A tryptophan set in a β-strand is the landmark of this site on ribosomal silencing factor RsfS, from an Omnitrophica bacterium. Around it lie aromatic and aliphatic side chains from strands and helices, several acidic groups and a charged loop. The binder is a nanobody (VHH) with three binding loops, CDR1 to CDR3.

Target sequence: MLPKKIATTIRELAEDKKAEDVLILDVKKQSSFAHYFIITHGNTERHVTAIAENIASEMKKKGEPAWQVEGLRESKWVLLDFGSVVVHVFLKDIREFYALERLWGDAKRI

Starting nanobody: QVQLVESGGGLVQPGRSLRLSCAASGYTLHLFLYAWYRQAPGKQRELVASIFLNGRPNYADSVKGRFTISRDNGKNTVYLQMNSLKPEDTAVYYCNVNANDYWGQGTQVTVSS

Predicted structure:
């Protein structure tokens, strides 16, 4: 799959589990290792788990398994690494605290 | 799993400086965020400083202007330069990556006359 198709597919999978404020940042100009960052949140740890597990499991079925997953046990900030696409699933207050999207404010949103 | 090894702690007099290091190894995930936490006896662990992959730092108010966090992405290492140390800075210092629930042994910093 092309990186953009991976990113848009993951947005759909997140939305299927009611992930909130799903943001895709085009970081090709800002990052040396990824083309897209995806940032979203859930309202509870269980909700974050559901979003992250759906993304991981459905992407694996599509032949694009995550290279690594971090943070799933606590589900306050889950990071799913697909190589060219990196996904951040936060608990809402953790997303607001780190405000990761502000650090990449120059990146195009898609 | 990521392995974290903190070093550089010690006993120093007030007003002096220390430089802490933390080497991250093991399975490599993109190390988006390094952080330093500290825990004094009988207190909860508290965030001291953090630094994102792009080099942008954040500091707790209690250390702003005295401590500097930096990272060497080629070595997967984060540093904490601690200047103008105070007795209140006495704690075990832990590094952390990506706000994960995995912790190393920490390094003791003691500031006492």
């Amino acid at each position: 799959m092309l990186p953009k198709k991976i990113a848009t597919t993951i947005r759909e999978l997140a939305e299927d589990k009611k992930a909130e404020d799903v943001l895709i940042l085009d970081v090709k100009k800002q990052s040396s290792f990824a083309h897209y960052f995806i940032i979203t949140h859930g309202n509870t740890e269980r909700h974050v788990t559901a979003i992250a597990e759906n993304i991981a499991s459905e992407m694996k079925k599509k032949g694009e398994p995550a290279w690594q997953v971090e943070g799933l046990r606590e589900s306050k900030w889950v990071l799913l690494d697909f190589g060219s696409v990196v996904v951040h699933v936060f608990l809402k207050d953790i997303r607001e605290f780190y405000a990761l999207e502000r650090l990449w404010g120059d990146a195009k949103r898609i | 799993q990521v392995q974290l090894v903190e070093s550089g702690g010690g006993l120093v007099q007030p007003g002096r400086s220390l430089r802490l290091s933390c080497a991250a190894s093991g399975y490599t995930l993109h190390l988006f965020l390094y952080a330093w936490y500290r825990q004094a006896p009988g207190k909860q662990r508290e965030l001291v400083a953090s630094i994102f992959l792009n080099g942008r730092p954040n500091y707790a108010d209690s250390v702003k202007g005295r401590f500097t966090i930096s990272r060497d992405n080629g070595k997967n290492t984060v540093y904490l330069q601690m200047n103008s140390l105070k007795p209140e800075d006495t704690a075990v210092y832990y590094c952390n990556v990506n706000a994960n629930d995995y912790w190393g042994q920490g390094t003791q910093v003691t500031v006492s006359s």

Residues are numbered sequentially along each chain, not by an antibody scheme. Every structure and binding verdict here is computed, not measured. Each mutant is built from and compared with the reference, the best design so far.

## Mutant 1: positions 30 and 52

Would H30->G/F52->L make the binder better? The starting nanobody has no reliable placement on the target, so neither its H30 in CDR1 nor its F52 in CDR2 has known partners.

Prediction: Probably not; it looks unchanged. G30 grazes target F33, and L52 grazes target Y98 and L100, perhaps too lightly to matter. The start remains the reference.

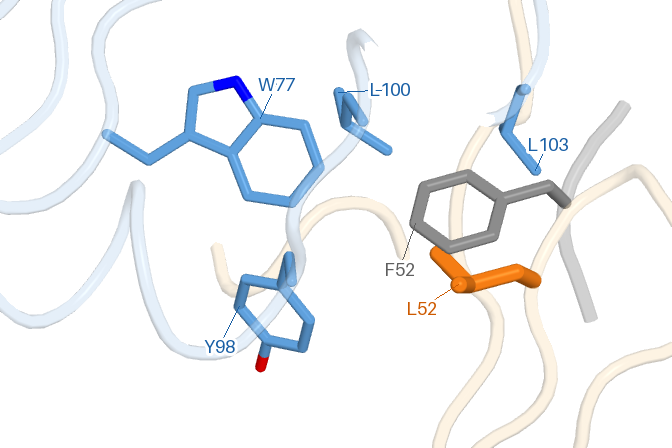
F52->L near target W77, Y98, L100 and L103, with the old side chain gray, the new one orange and target residues blue. Here and below, any dashes link polar atoms that lie close in one sampled model; a bond that most other predictions lack is treated as absent in the text.

## Mutant 2: positions 30, 32 and 52

Would the binder bind better or worse after H30->G/F32->A/F52->L? This repeats the previous pair and also removes a CDR1 ring whose partners are unknown.

Prediction: Worse, apparently. No dependable pose emerges. Only F32->A separates this from mutant 1, which suggests that binder position 32 needs more hydrophobic bulk than a methyl group supplies.

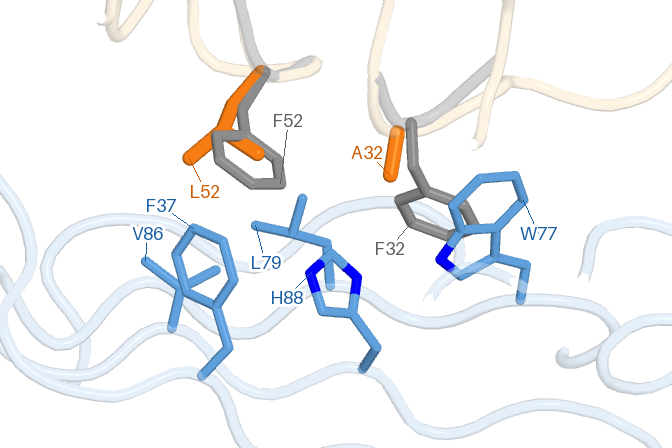
F52->L and F32->A near target F37, W77, L79, V86 and H88, with the old binder laid onto the new pose.

## Mutant 3: positions 28, 29 and 30

What happens to binding if we go with T28->S/L29->F/H30->V? These consecutive CDR1 residues have no established contacts in the reference.

Prediction: Binding gets weaker. The mutant cannot be placed reliably either, so contacts offer no explanation, and no single change can be blamed.

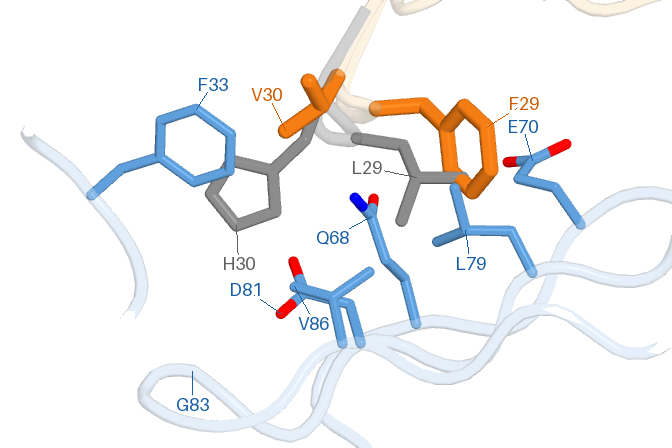
L29->F and H30->V near target F33, Q68, L79, D81 and V86.

## Mutant 4: positions 33 and 101

Could L33->I/D101->Y give the binder a tighter hold on the target? One change shifts a branch point in CDR1, and the other trades a CDR3 acid for a ring. Neither old residue has known partners.

Prediction: No, the hold stays similar. I33 rests against target W77 and Y98, and Y101 against target R73 and E74. These contacts bring no clear advantage, and the start is kept.

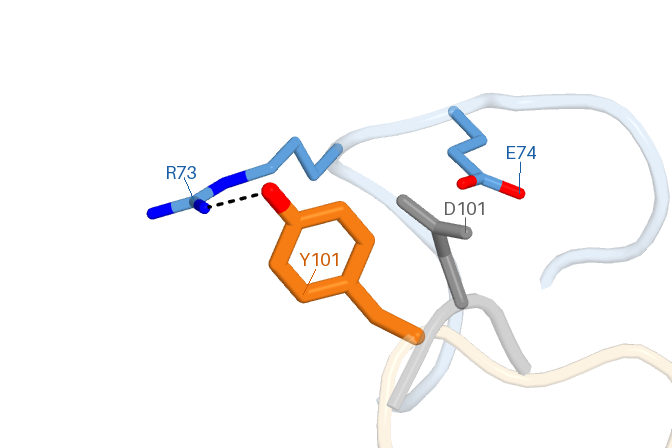
D101->Y beside target R73 and E74.

## Mutant 5: positions 32, 52 and 54

Would F32->W/F52->L/N54->D make the binder better? The CDR1 ring grows, while CDR2 loses a ring and gains a negative charge. The old contacts are again undefined.

Prediction: Probably, yes. W32 nestles among target F37, L79, V86, H88, L100 and W104. L52 brushes target Y98 and L100, and D54 lies against target L103. Burying a broad indole in this largely hydrophobic pocket is a plausible source of the gain, though its effect is not isolated. All three changes enter the reference.

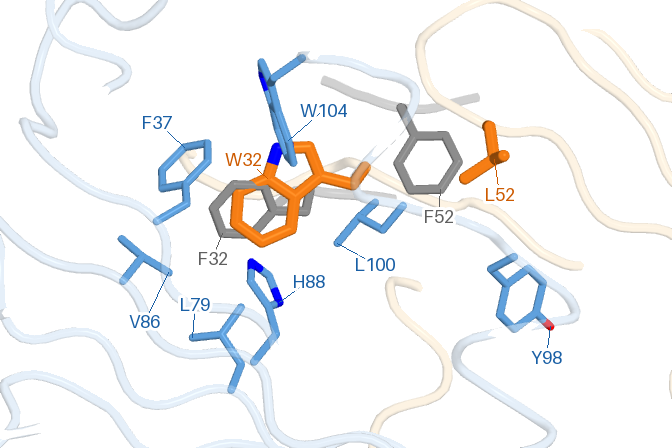
F32->W and F52->L with target F37, L79, V86, H88, Y98, L100 and W104.

## Mutant 6: positions 28 and 100

Would the binder bind better or worse after T28->Y/N100->Q? In the reference, T28 has no lasting target contact, and N100 in CDR3 only skims target E70 and G71.

Prediction: Much worse, apparently. The binder loses its defined placement. Both side chains grow, so crowding is possible, but there are no contacts to confirm it.

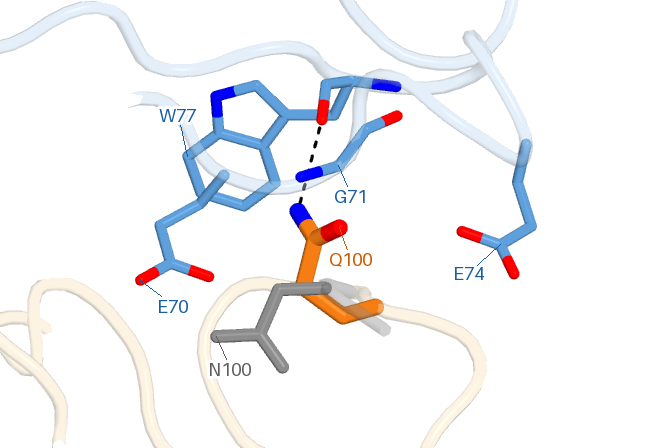
N100->Q near target E70, G71, E74 and W77.

## Mutant 7: positions 32 and 56

What happens to binding if we go with W32->F/R56->N? Binder W32 occupies the hydrophobic pocket, and R56 in CDR2 lies against target R102, placing like charges together.

Prediction: It improves. F32 keeps the pocket contacts except target V86, and N56 still meets target R102. Relief of charge repulsion is the likeliest explanation, although the changes are not tested separately. Both are carried forward.

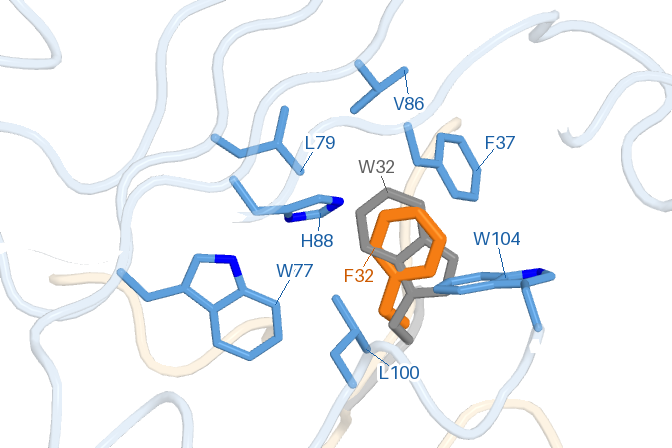
W32->F among target F37, W77, L79, V86, H88, L100 and W104.

## Mutant 8: positions 30, 33 and 52

Could H30->F/L33->Y/L52->T give the binder a tighter hold on the target? H30 touches target F33, L79 and V86 and hydrogen-bonds to target D81. L33 sits against target W77 and Y98, and L52 against target L103.

Prediction: No, a far looser hold, with no trustworthy pose. Phenylalanine cannot replace histidine's hydrogen bond, tyrosine needs more room than leucine, and threonine offers less nonpolar surface. Any of these could contribute.

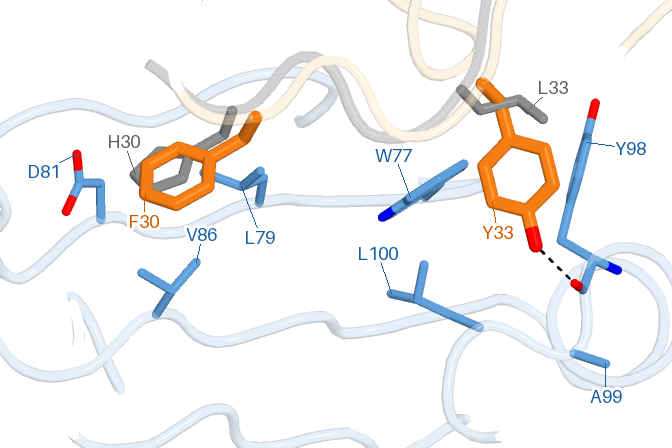
H30->F and L33->Y near target W77, L79, D81, V86 and Y98.

## Mutant 9: positions 27 and 101

Would Y27->N/D101->P make the binder better? Y27 in CDR1 lies on target Q68 and E70 and hydrogen-bonds to target D81. D101 meets the target loop at G71, R73 and E74, hydrogen-bonding to the backbone of R73 and E74.

Prediction: Probably not; it looks far worse. The pose becomes uncertain. Proline has no carboxylate to accept backbone hydrogen bonds, and asparagine lacks tyrosine's reach, so both binder loops may lose an anchor.

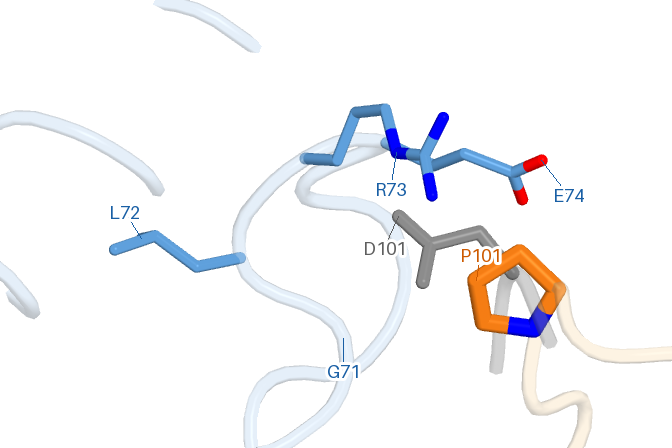
D101->P beside target G71, L72, R73 and E74.

## Mutant 10: positions 28 and 100 again

Would the binder bind better or worse after T28->Y/N100->Q, now that it carries F32 and N56? T28 still lacks a steady partner, and N100 just reaches target E70 and G71.

Prediction: Worse, apparently. Y28 settles on target W67 and Q68, while Q100 meets target E70 and hydrogen-bonds to the backbone of target G71 and W77. However, binder Y27 loses target E70 and its bond to D81, and binder D101 leaves target G71 and sits near the like charge of E74. The new contacts seem to cost more than they return.

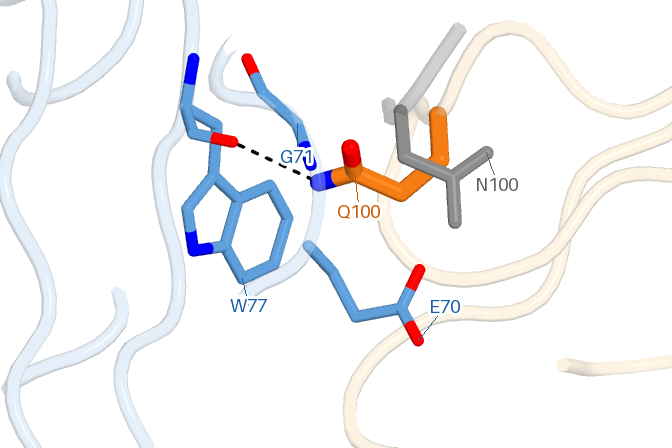
N100->Q with target E70, G71 and W77.

## Mutant 11: positions 52 and 102

What happens to binding if we go with L52->S/Y102->R? L52 leans on target L103, while Y102 in CDR3 makes no consistent contact.

Prediction: Binding gets much weaker, and no clear pose survives. Serine may be too small and polar to cover the target leucine, as threonine may be in mutant 8. The added arginine could also disturb CDR3.

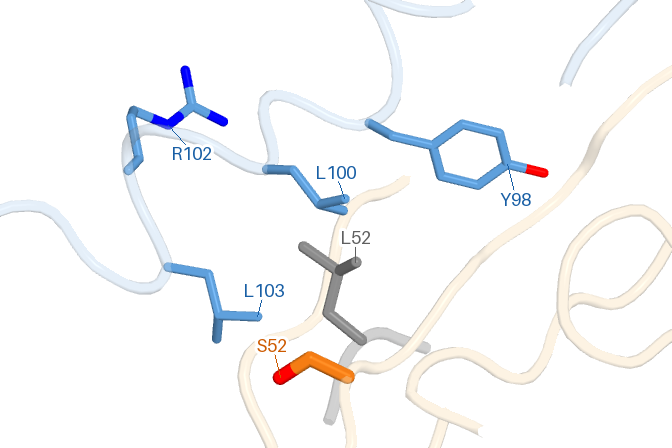
L52->S near target Y98, L100, R102 and L103.

## Mutant 12: positions 98 and 101

Could N98->R/D101->F give the binder a tighter hold on the target? In CDR3, N98 rests on target W77, and D101 bonds to the backbone of target R73 and E74.

Prediction: No, a much looser hold. The binder has no convincing placement. Phenylalanine cannot make the aspartate's side-chain hydrogen bonds, and a long, charged arginine may fit poorly beside the target tryptophan.

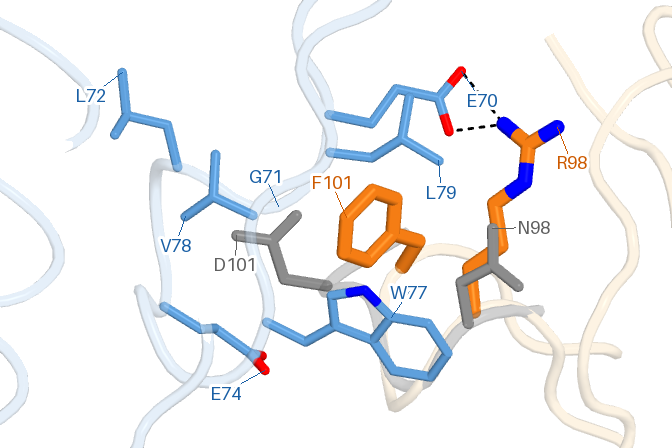
D101->F and N98->R near target E70, G71, E74, W77 and L79.

## Mutant 13: positions 29, 98 and 99

Would L29->M/N98->L/A99->L make the binder better? L29 makes only glancing contact with target F33 and D81, while N98 and A99 both touch target W77.

Prediction: Probably not; it looks unchanged. M29 presses on target F33. Both leucines keep target W77, with L98 adding target L79 and L99 adding target I94 and Y98. Meanwhile binder L47 loses target F97, and D101 loses target G71 and its bond to the E74 backbone. Gains and losses may cancel, and the reference stays.

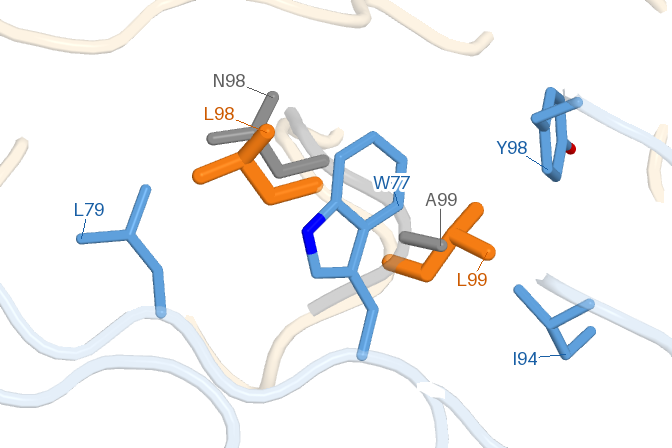
A99->L and N98->L with target W77, L79, I94 and Y98.

## Mutant 14: positions 50, 56 and 101

Would the binder bind better or worse after S50->K/N56->Y/D101->Y? S50 in CDR2 lightly touches target Y98, N56 lies on target R102, and D101 holds the target loop's backbone.

Prediction: Far worse, apparently, with no settled pose. Lysine may crowd the aromatic surface, and the aspartate's bonds are forfeited. Mutant 4 tolerates D101->Y, but its reference has no defined interface to lose.

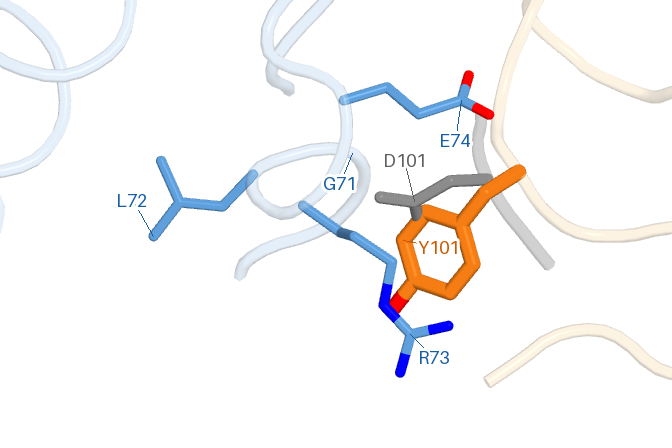
D101->Y beside target G71, L72, R73 and E74.

## Mutant 15: positions 33 and 102

What happens to binding if we go with L33->Y/Y102->H? L33 fits against target W77 and Y98, and binder Y102 has no regular partner.

Prediction: Binding gets much weaker. Y33 meets the same target rings, and H102 remains unengaged. Binder D101 gains a salt bridge to target R73, but binder H30, L47 and D101 lose target F33, F97 and G71, respectively. The larger tyrosine may nudge the surfaces apart, though the contacts do not fully explain so large a drop.

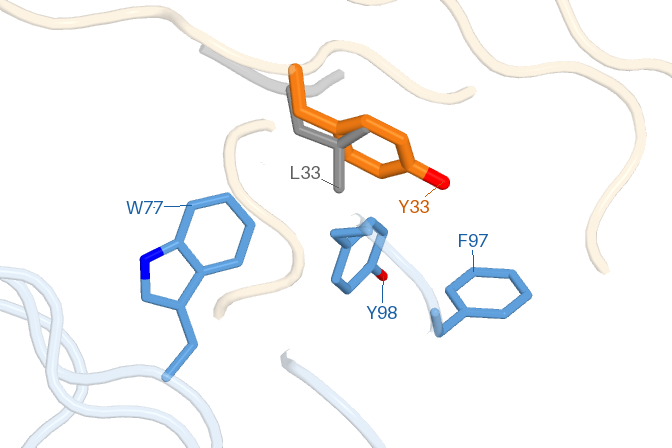
L33->Y with target W77, F97 and Y98.

## Mutant 16: positions 28, 29 and 32

Could T28->Y/L29->F/F32->W give the binder a tighter hold on the target? T28 has no stable contact, L29 grazes target F33 and D81, and F32 sits among target F37, L79, H88, L100 and W104.

Prediction: Yes, a much tighter hold, in a shifted pose. Y28 lies on target Q68 and hydrogen-bonds to D81, while F29 covers target F33, L79, D81 and V86. W32 stays in the pocket, exchanging target L79 for L103. Binder Y27 leaves target Q68 and moves its hydrogen bond from D81 to E70. Binder A35 reaches target Y98, and framework R45 forms a salt bridge with target E74.

The rings may work together to cover the target's strands. Y28 and F29 each appear in earlier losing mutants, so context seems to matter. All three changes are carried forward.

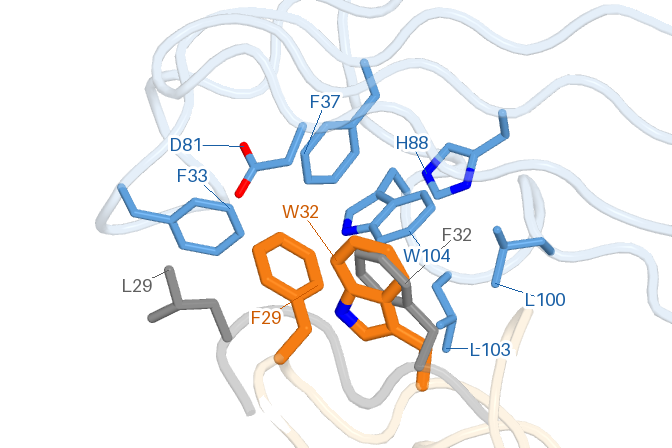
F32->W and L29->F with target F33, F37, D81, H88, L100, L103 and W104.

## Mutant 17: positions 33, 99 and 101

Would L33->I/A99->L/D101->S make the binder better? L33 touches target W77 and Y98, and A99 touches target E70 and W77. D101 lies on target G71 and hydrogen-bonds with R73 and E74.

Prediction: Probably not; it looks far worse, and the placement is no longer reliable. I33 and L99 each occur in a neutral mutant on an earlier reference, so suspicion falls on serine, which is shorter than aspartate and uncharged. That change is not isolated, however.

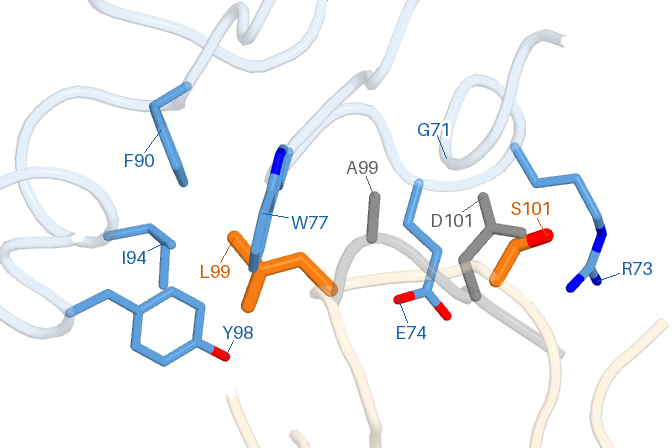
A99->L and D101->S near target G71, R73, E74, W77, I94 and Y98, with the mutant laid onto the reference's pose.

## What does this target want from a binder?

The best design overall is mutant 16, predicted to bind far better than the start and with a confidently modelled interface. It carries T28->Y/L29->F/F32->W/F52->L/N54->D/R56->N.

Final nanobody: QVQLVESGGGLVQPGRSLRLSCAASGYYFHLWLYAWYRQAPGKQRELVASILLDGNPNYADSVKGRFTISRDNGKNTVYLQMNSLKPEDTAVYYCNVNANDYWGQGTQVTVSS

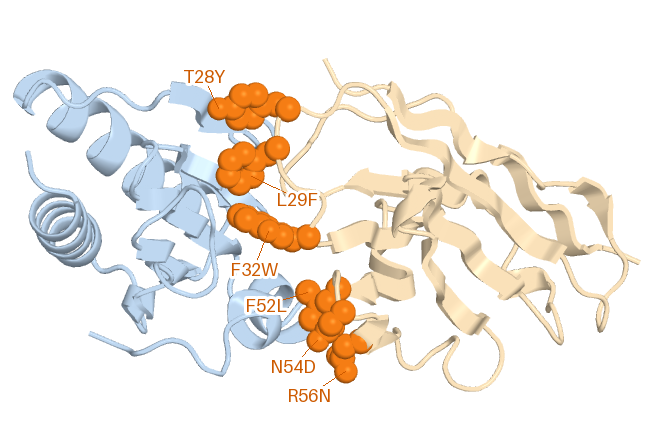
The whole final complex, with the target pale blue, the binder pale orange and side chains that differ from the start as orange spheres.

The predictions favor an aromatic CDR1. Binder position 32 needs a large ring, tryptophan or phenylalanine, for the pocket around target F37, H88, L100 and W104. The best combination joins W32 to F29 on the neighboring hydrophobic patch, with Y27 and Y28 donating hydrogen bonds to target E70 and D81.

They also favor leucine at binder position 33 against target W77 and Y98, leucine at 52 against target L103, and a neutral residue at 56 beside target R102. In CDR3, aspartate at 101 suits the backbone of target R73 and E74. The framework takes part too: its R45 and W103 engage target E74, its Y37 bonds to target Y98, and its L47 covers target F97.

The binder choices to avoid are alanine at 32, tyrosine at 33, small polar residues at 52, a positive charge at 56, glutamine at 100 and replacement of D101. Most of these warnings are inferred from grouped changes. Extra bulk brings no predicted gain in CDR3, where new contacts come at the expense of existing ones.